The target was FeoA from Candidatus Koribacter versatilis, with this sequence: MAAKAAARKPGVSLDRVPNHTEIEIVALPNDVEHVKMLGQLGIREEERAHVRAIAPMGGPILLEIGGSAVAIARGVAKRIRVRVV

The starting binder was this nanobody: QVQLQESGGGLVQAGGSLRLSCAASGSISSKDFMTWYRQAPGKQREWVATMLTPRKIVYASSVEGRFTLSRDNAKNTVYLQMNSLKPEDTAVYYCNLIGRYGDYWGQGTQVTVSS

Backbone model:
């Protein structure tokens, strides 16, 4: 697809995924520093992850990815697009 | 089945320090997350800190730099060291274990910070 207007991204933002849900990472934030940081955590496009919990009231999204536990701040999670699998 | 017991709450003046403990009984996996929440009167419970591993700990911005979460070498006990306490930190503090197959909560311990 040519550079379609980015008005609509596929999937849903990570912060809106229910607990105990398998997901696939579809898109990451558009800046190089976030992409590098997330990649070091194992969060890359096409990677599978398990949403263990969404800690309520400002807590992080808790993921299991590649056999490791990862905490993603709500602000960052809002910028990660995922597909429920 | 896991049981969690908080302790160490009390009354302290602003600027002071307090150390909370959460002792867990039963089977704890390395994949379980020991977490602290707090609830002030009339407010919603809010997340405070989560230990992903003994070396990977995340904090709410409101407490970062003042609170430190750690684990005892004797195992199955986590501590919340609270420094530079403010009246806004007054709350019931709850230990929470986010487990693979269930979530467990303690009964809470009261922390009161007087101005």
């Amino acid at each position: 697809m040519a550079a379609k207007a980015a008005a609509r991204k596929p999937g849903v933002s990570l912060d809106r995924v229910p607990n105990h849900t398998e997901i696939e990472i579809v898109a990451l934030p558009n800046d190089v520093e976030h992409v590098k940081m997330l990649g070091q955590l194992g969060i890359r496009e096409e990677e599978r992850a398990h949403v263990r919990a969404i800690a309520p009231m400002g807590g992080p999204i808790l993921l299991e990815i590649g056999g490791s536990a990862v905490a993603i701040a709500r602000g960052v999670a809002k910028r990660i697009r995922v597909r429920v699998v | 089945q896991v049981q969690l017991q908080e302790s160490g709450g009390g009354l302290v003046q602003a600027g002071g320090s307090l150390r909370l403990s959460c002792a867990a009984s039963g089977s704890i996996s390395s994949k379980d997350f020991m977490t602290w929440y707090r609830q002030a009167p009339g407010k919603q419970r809010e997340w405070v800190a989560t230990m992903l591993t003994p070396r990977k700990i995340v904090y709410a911005s409101s407490v970062e730099g003042r609170f430190t979460l750690s684990r005892d070498n004797a195992k199955n006990t986590v501590y919340l060291q609270m420094n530079s306490l403010k009246p806004e930190d007054t709350a019931v503090y709850y230990c929470n274990l986010i487990g693979r197959y269930g979530d467990y909560w303690g009964q809470g311990t009261q922390v009161t910070v007087s101005s």

The site lay mainly on the target's strands, taking in Arg52, Pro60, Leu62, Glu64 and the stretch from Ser68 to Ala71. Around them were loop residues, including Pro56, Met57, Gly67 and Ala73, and the helical Leu41. We number each chain sequentially, without an antibody numbering scheme.

All the complexes here were modelled, so every structure and outcome is a prediction, not a measurement. The starting nanobody could not be placed on the target with confidence.

## Candidate 1: position 33

We begin in CDR1 with F33L, which ranked worse than the starting design. An aromatic ring gave way to a smaller, branched side chain. Neither version had a reliable pose, so contacts could not explain the difference.

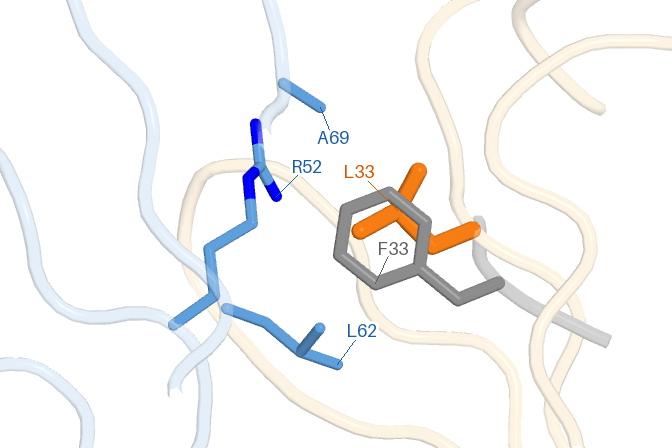
F33L is shown near target Arg52, Leu62 and Ala69, with the old side chain gray, the new one orange and target residues blue. These views use one predicted model apiece and draw its polar contacts as dashes; the text goes by what most predictions agree on, which may be fewer bonds.

## Candidate 2: all three CDRs

K31R+R55T+I98M also ranked lower than the start. It kept a positive charge in CDR1, removed one from CDR2 and put a more flexible hydrophobic residue in CDR3. With the placement still uncertain, we had no interface to interpret, and the start remained the best design so far.

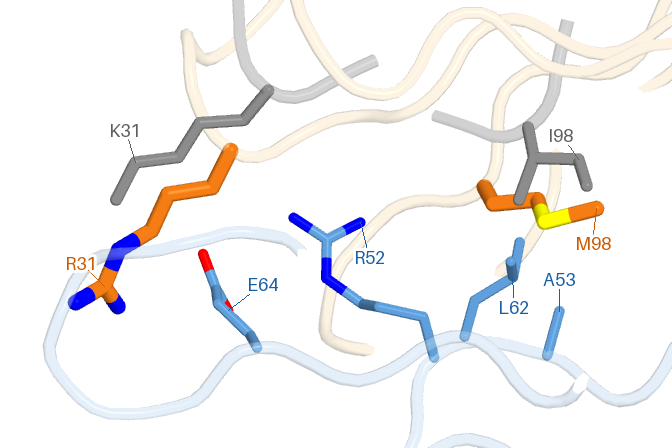
I98M and K31R are shown with target Arg52, Ala53, Leu62 and Glu64.

## Candidate 3: positions 31, 52 and 56

K31R+L52M+K56N outperformed the start in silico, and now a pose emerged. The binder's Arg31 formed a salt bridge with target Glu64, while its backbone hydrogen-bonded to target Arg52. Met52 lay against the target's hydrophobic Leu62, Ala69 and Val70. Asn56 rested on target Ala71 and hydrogen-bonded to its backbone, a natural role for a small amide beside a strand.

The mutations arrived together, so we could not divide the credit. All three were carried forward.

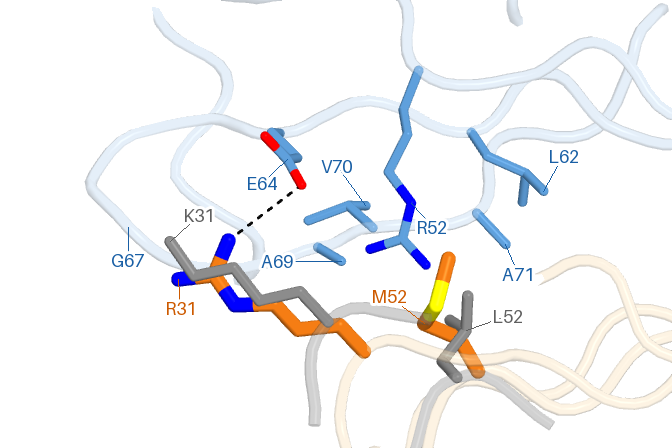
L52M and K31R are shown with target Arg52, Leu62, Glu64, Ala69, Val70 and Ala71.

## Candidate 4: positions 31 and 56

With R31Y+N56R, predicted binding was far weaker than for the best design so far, and the pose became uncertain. Tyrosine could not supply the salt bridge to target Glu64, and arginine put a long, charged chain where asparagine had met target Ala71. Either change could have been responsible.

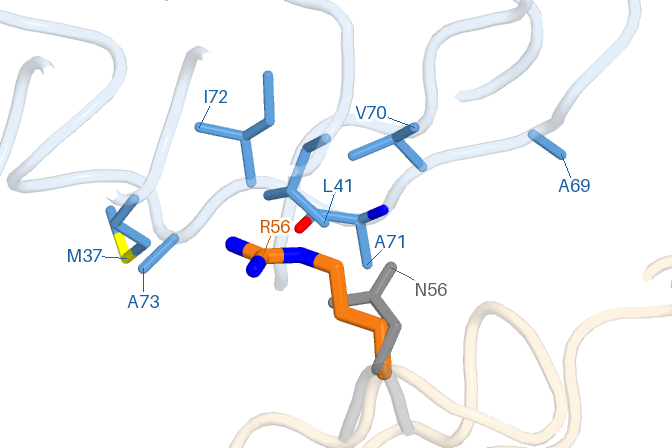
N56R, laid onto the earlier design's pose, is shown with target Leu41, Ala69, Val70 and Ala71.

## Candidate 5: positions 32 and 56

D32R+N56D ranked far worse, with no dependable pose. The binder's Asp32 had only grazed target Arg52, but reversing its charge may have introduced repulsion. At position 56, aspartate kept asparagine's shape while losing its side-chain hydrogen-bond donor, perhaps a poor exchange beside the backbone of target Ala71.

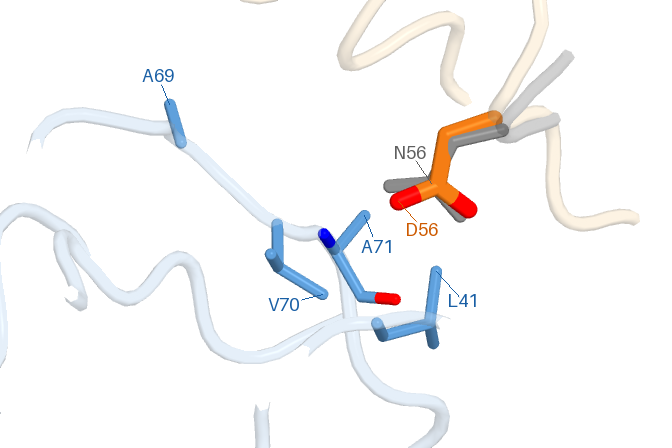
N56D, laid onto the earlier design's pose, is shown with target Leu41, Ala69, Val70 and Ala71.

## Candidate 6: position 50

T50F, on its own, was predicted to diminish binding sharply. The binder's small Thr50 had sat against target Pro60, and with phenylalanine there the model no longer settled on a pose. Aromatic rings often pack well on proline, but this spot may have offered too little room.

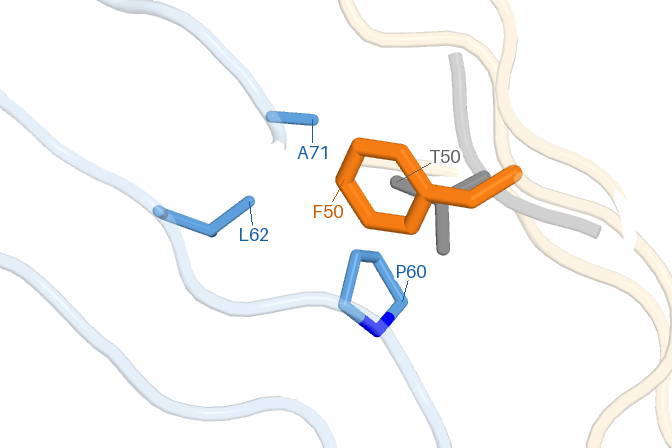
T50F is shown with target Pro60, Leu62 and Ala71.

## Candidate 7: positions 56, 58 and 100

N56L+V58L+R100F ranked far lower and lost the defined pose. The binder's Asn56 and Val58 had both touched target Ala71, while Arg100 in CDR3 had just brushed target Arg52. Leucine at 56 could not make a side-chain hydrogen bond, and leucine at 58 added bulk nearby. Both were plausible costs, though the phenylalanine may also have mattered.

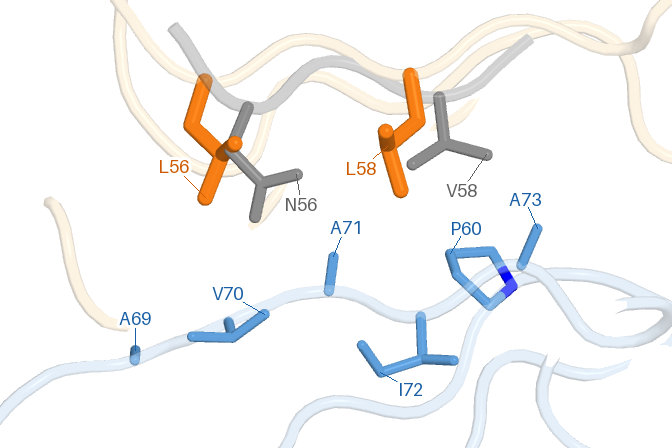
V58L and N56L are shown with target Pro60, Ala69, Val70, Ala71 and Ala73.

## Candidate 8: position 31

R31Q ranked higher than Candidate 3 and became the best design so far. The binder's Gln31 kept the backbone hydrogen bond to target Arg52 but gave up the salt bridge to target Glu64.

So that salt bridge was dispensable here. Removing a positive charge near target Arg52 might have helped, but the contacts alone did not account for the gain.

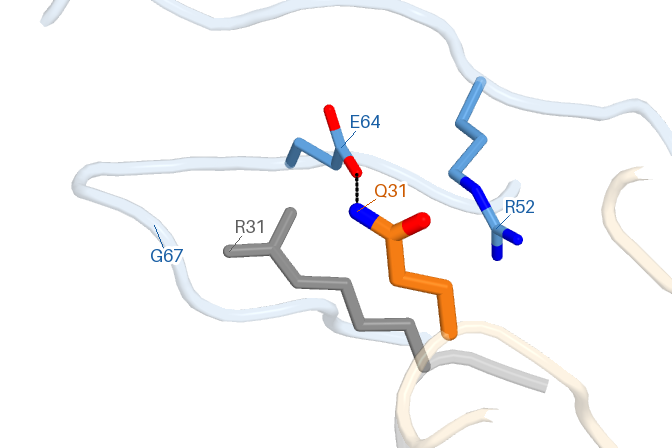
R31Q is shown with target Arg52, Glu64 and Gly67.

## Candidate 9: positions 31, 50 and 103

Q31R+T50F+D103N underperformed badly in silico and could not be placed reliably. The binder's Asp103 had made no consistent contact with the target. The other two mutations recreated Candidate 6, with a large ring replacing the threonine beside target Pro60, and neutralizing position 103 did not rescue that combination.

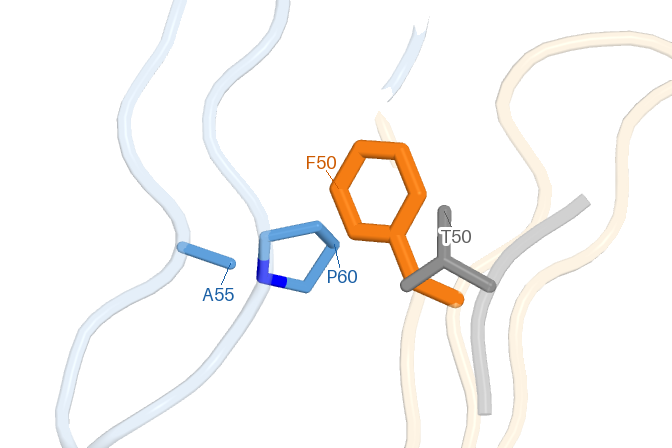
T50F is shown with target Ala55 and Pro60.

## Candidate 10: position 50

T50F alone, now with Gln31 in place, ranked worse than the best design so far. This time the pose survived, and the binder's Phe50 touched target Leu62 as well as Pro60.

Notice that the added contact brought no benefit. Phenylalanine had ranked below threonine on both backgrounds, suggesting that its bulk compromised the wider fit. Thr50 stayed.

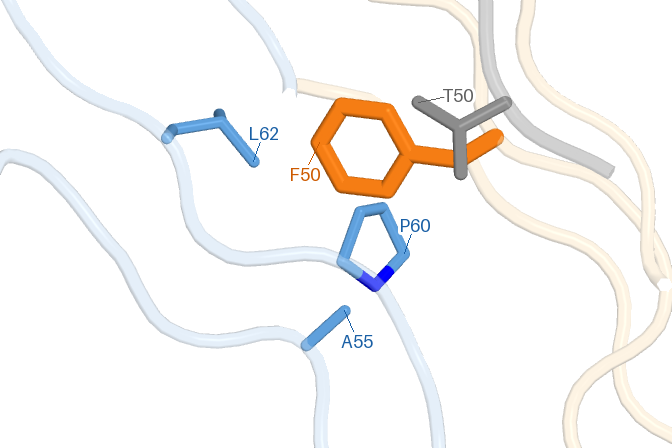
T50F is shown with target Ala55, Pro60 and Leu62.

## Candidate 11: positions 33, 56 and 100

Predicted binding fell steeply with F33W+N56L+R100Q, and no clear pose remained. The binder's Phe33 had packed against target Ala53 and Leu62, where tryptophan may have been too large. Leucine again displaced the asparagine that had touched target Val70 and hydrogen-bonded to Ala71. The binder's Arg100 had lacked a stable contact, making it a less obvious suspect.

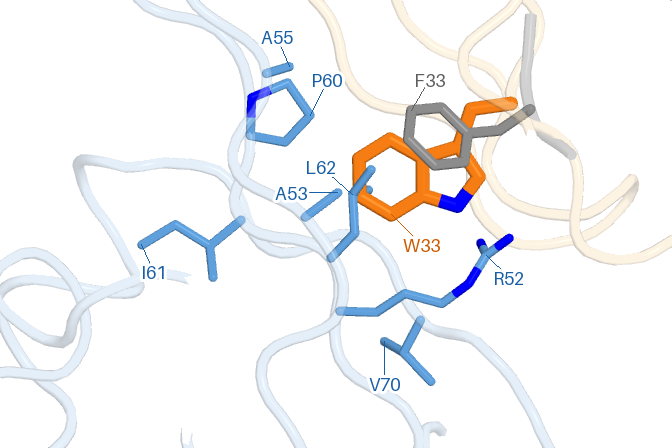
F33W, laid onto the earlier design's pose, is shown with target Arg52, Ala53, Leu62 and Val70.

## Candidate 12: positions 32 and 33

D32N+F33Y ranked lower than the best design so far. The binder's Asn32 lost the aspartate's faint contact with target Arg52. Tyr33 gained a hydrogen bond to that arginine and stayed on target Leu62, but no longer packed on Ala53.

Over in CDR2, Asn56 left target Val70 and Ala71 and hydrogen-bonded to the backbone of Ala69 instead. That shift may have cost more than the new bond at position 33 returned.

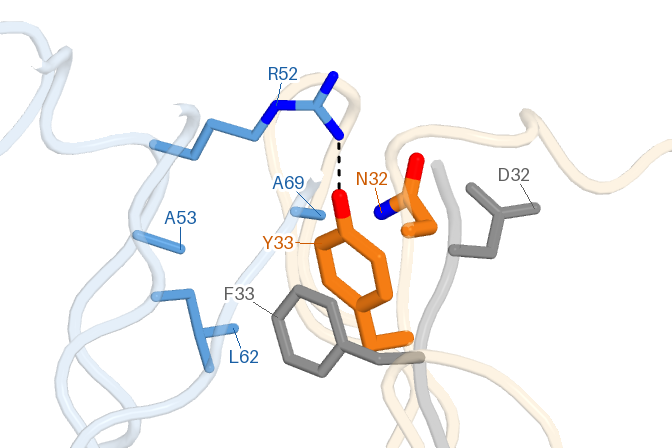
F33Y and D32N are shown with target Arg52, Ala53, Leu62 and Ala69.

## Candidate 13: positions 31 and 54

Q31R+P54E was predicted to boost binding, and it replaced Candidate 8 as the best design so far. The binder's Arg31 kept its backbone bond to target Arg52 and regained the salt bridge to Glu64. It also hydrogen-bonded to the backbone of target Gly67 and lay against Ala69. The binder's Phe33 gained packing on target Arg52, Ala69 and Val70, while Met52 lost target Leu62 and Ala71, and Val58 lost Ala71.

Neither proline nor glutamate at binder position 54 made a steady contact. Yet P54E was the only difference from the lower-ranked Candidate 3, so it helped when Arg31 was present. The effect was presumably indirect, perhaps through the loop's flexibility or charge.

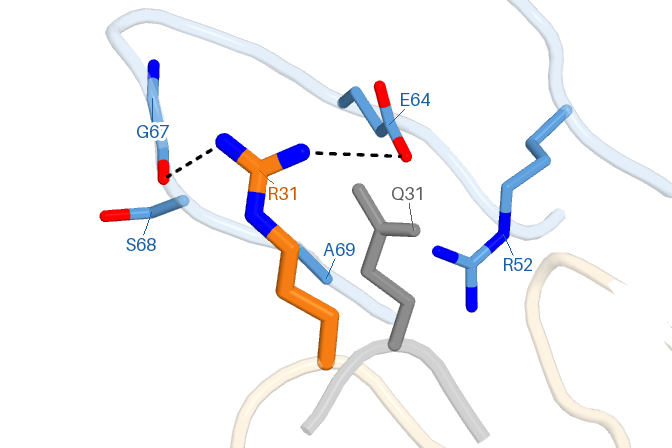
Q31R is shown with target Arg52, Glu64, Gly67, Ser68 and Ala69.

## Candidate 14: positions 31, 33 and 56

R31G+F33S+N56H ranked far worse, leaving the placement unresolved. Glycine removed the side chain that had reached target Glu64 and Gly67. Serine removed the ring that had covered target Leu62 and Ala69 through Ala71. Histidine put a bulkier group where asparagine had fitted against target Leu41, Val70 and Ala71. We could not separate these possible costs.

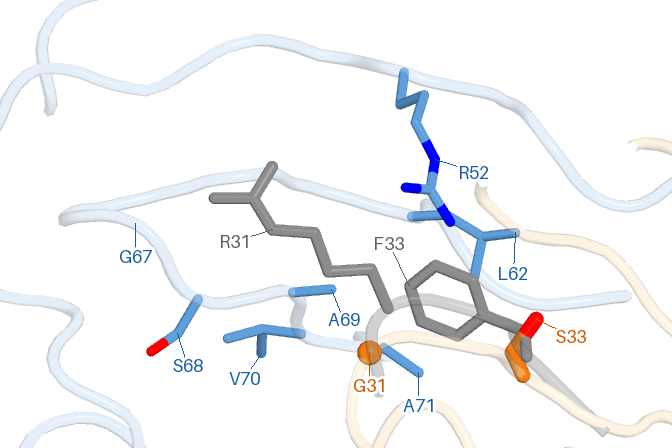
F33S and R31G, laid onto the earlier design's pose, are shown with target Arg52, Leu62, Gly67, Ala69, Val70 and Ala71.

## Candidate 15: position 56

N56K made predicted binding far weaker. This single return to the starting residue was enough to lose the pose. Asparagine had hydrogen-bonded to the backbone of target Ala71 while nestling against Leu41 and Val70. A long, charged lysine probably suited those close, hydrophobic surroundings much less well than a short, neutral amide.

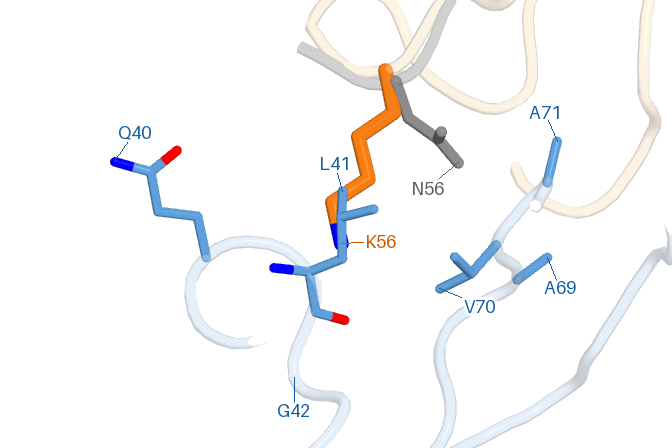
N56K, laid onto the earlier design's pose, is shown with target Gln40, Leu41, Gly42, Val70 and Ala71.

## Candidate 16: positions 31, 98 and 100

R31H+I98V+R100N ranked far lower, although it kept a pose. The binder's His31 retained only the backbone bond to target Arg52, and the shorter Val98 no longer reached target Leu62. Asn100 relieved the closeness of like charges at target Arg52, but gave up Arg100's salt bridge to Glu64.

Both binder arginines that had paired with Glu64 were now gone, and Phe33 also lost target Ala69, Val70 and Ala71. The penalty may have reflected this broad loosening.

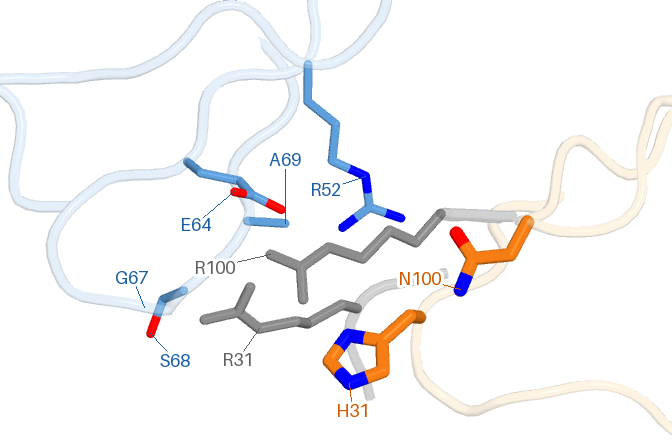
R31H and R100N are shown with target Arg52, Glu64, Gly67, Ser68 and Ala69.

## Candidate 17: positions 31, 52 and 56

R31K+M52L+N56K underperformed by a wide margin in silico, with no trustworthy pose. It replaced the binder residues that had met target Glu64, Ala69 and Ala71, leaving the starting sequence plus P54E. Glu54 was therefore not sufficient to establish a pose. N56K alone had already caused a large drop, so we learned little about the other two reversions.

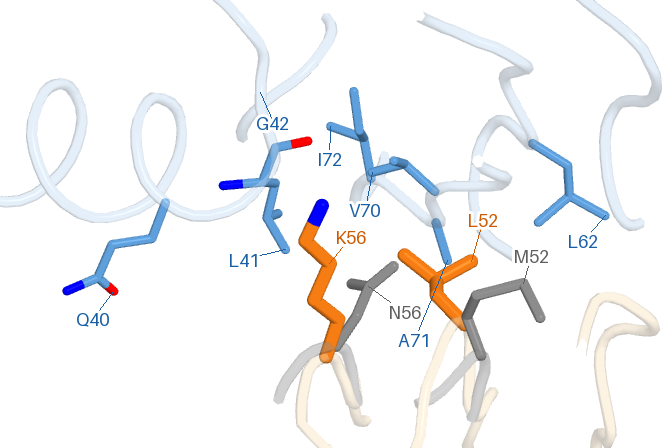
N56K and M52L, laid onto the earlier design's pose, are shown with target Leu41, Leu62, Val70 and Ala71.

## The design and its interface

The overall best was Candidate 13, carrying K31R+L52M+P54E+K56N relative to the start: QVQLQESGGGLVQAGGSLRLSCAASGSISSRDFMTWYRQAPGKQREWVATMMTERNIVYASSVEGRFTLSRDNAKNTVYLQMNSLKPEDTAVYYCNLIGRYGDYWGQGTQVTVSS

It ranked far better than the starting nanobody, and its predicted interface was moderately confident.

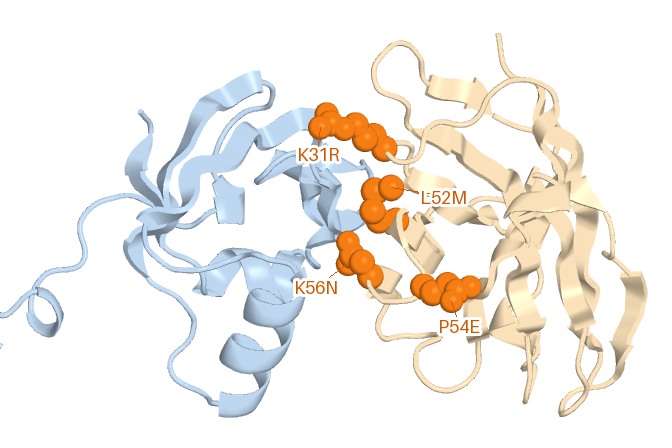
The whole final complex is shown with the target pale blue, the binder pale orange and side chains that differ from the start as orange spheres.

So what did this target want? The predictions favored a short, neutral amide at binder position 56, reaching the backbone of target Ala71. Every replacement ranked far worse, though only lysine was tried alone. They also favored hydrophobic cover for the target's strands, with Phe33 across Leu62 and Ala69 through Ala71, Met52 on Ala69, and Ile98 on Leu62. Target Pro60 was met by the binder's compact Thr50 and Val58.

The binder's framework contributed too, although it was never varied. Tyr37, Arg45 and Trp47 held the target's Pro56 to Pro60 stretch through packing and hydrogen bonds to its backbone.

At the polar edge, the best design paired binder Arg31 and Arg100 with target Glu64, despite the nearby positive charge of target Arg52. The preference at position 31 was less firm, since glutamine ranked higher while Pro54 was present. With Arg31, the predictions favored Glu54, even without a steady contact.

They argued most clearly against lysine at 56 and phenylalanine at 50, and more tentatively against replacing Phe33 or shortening the side chains at 31, 98 and 100 together.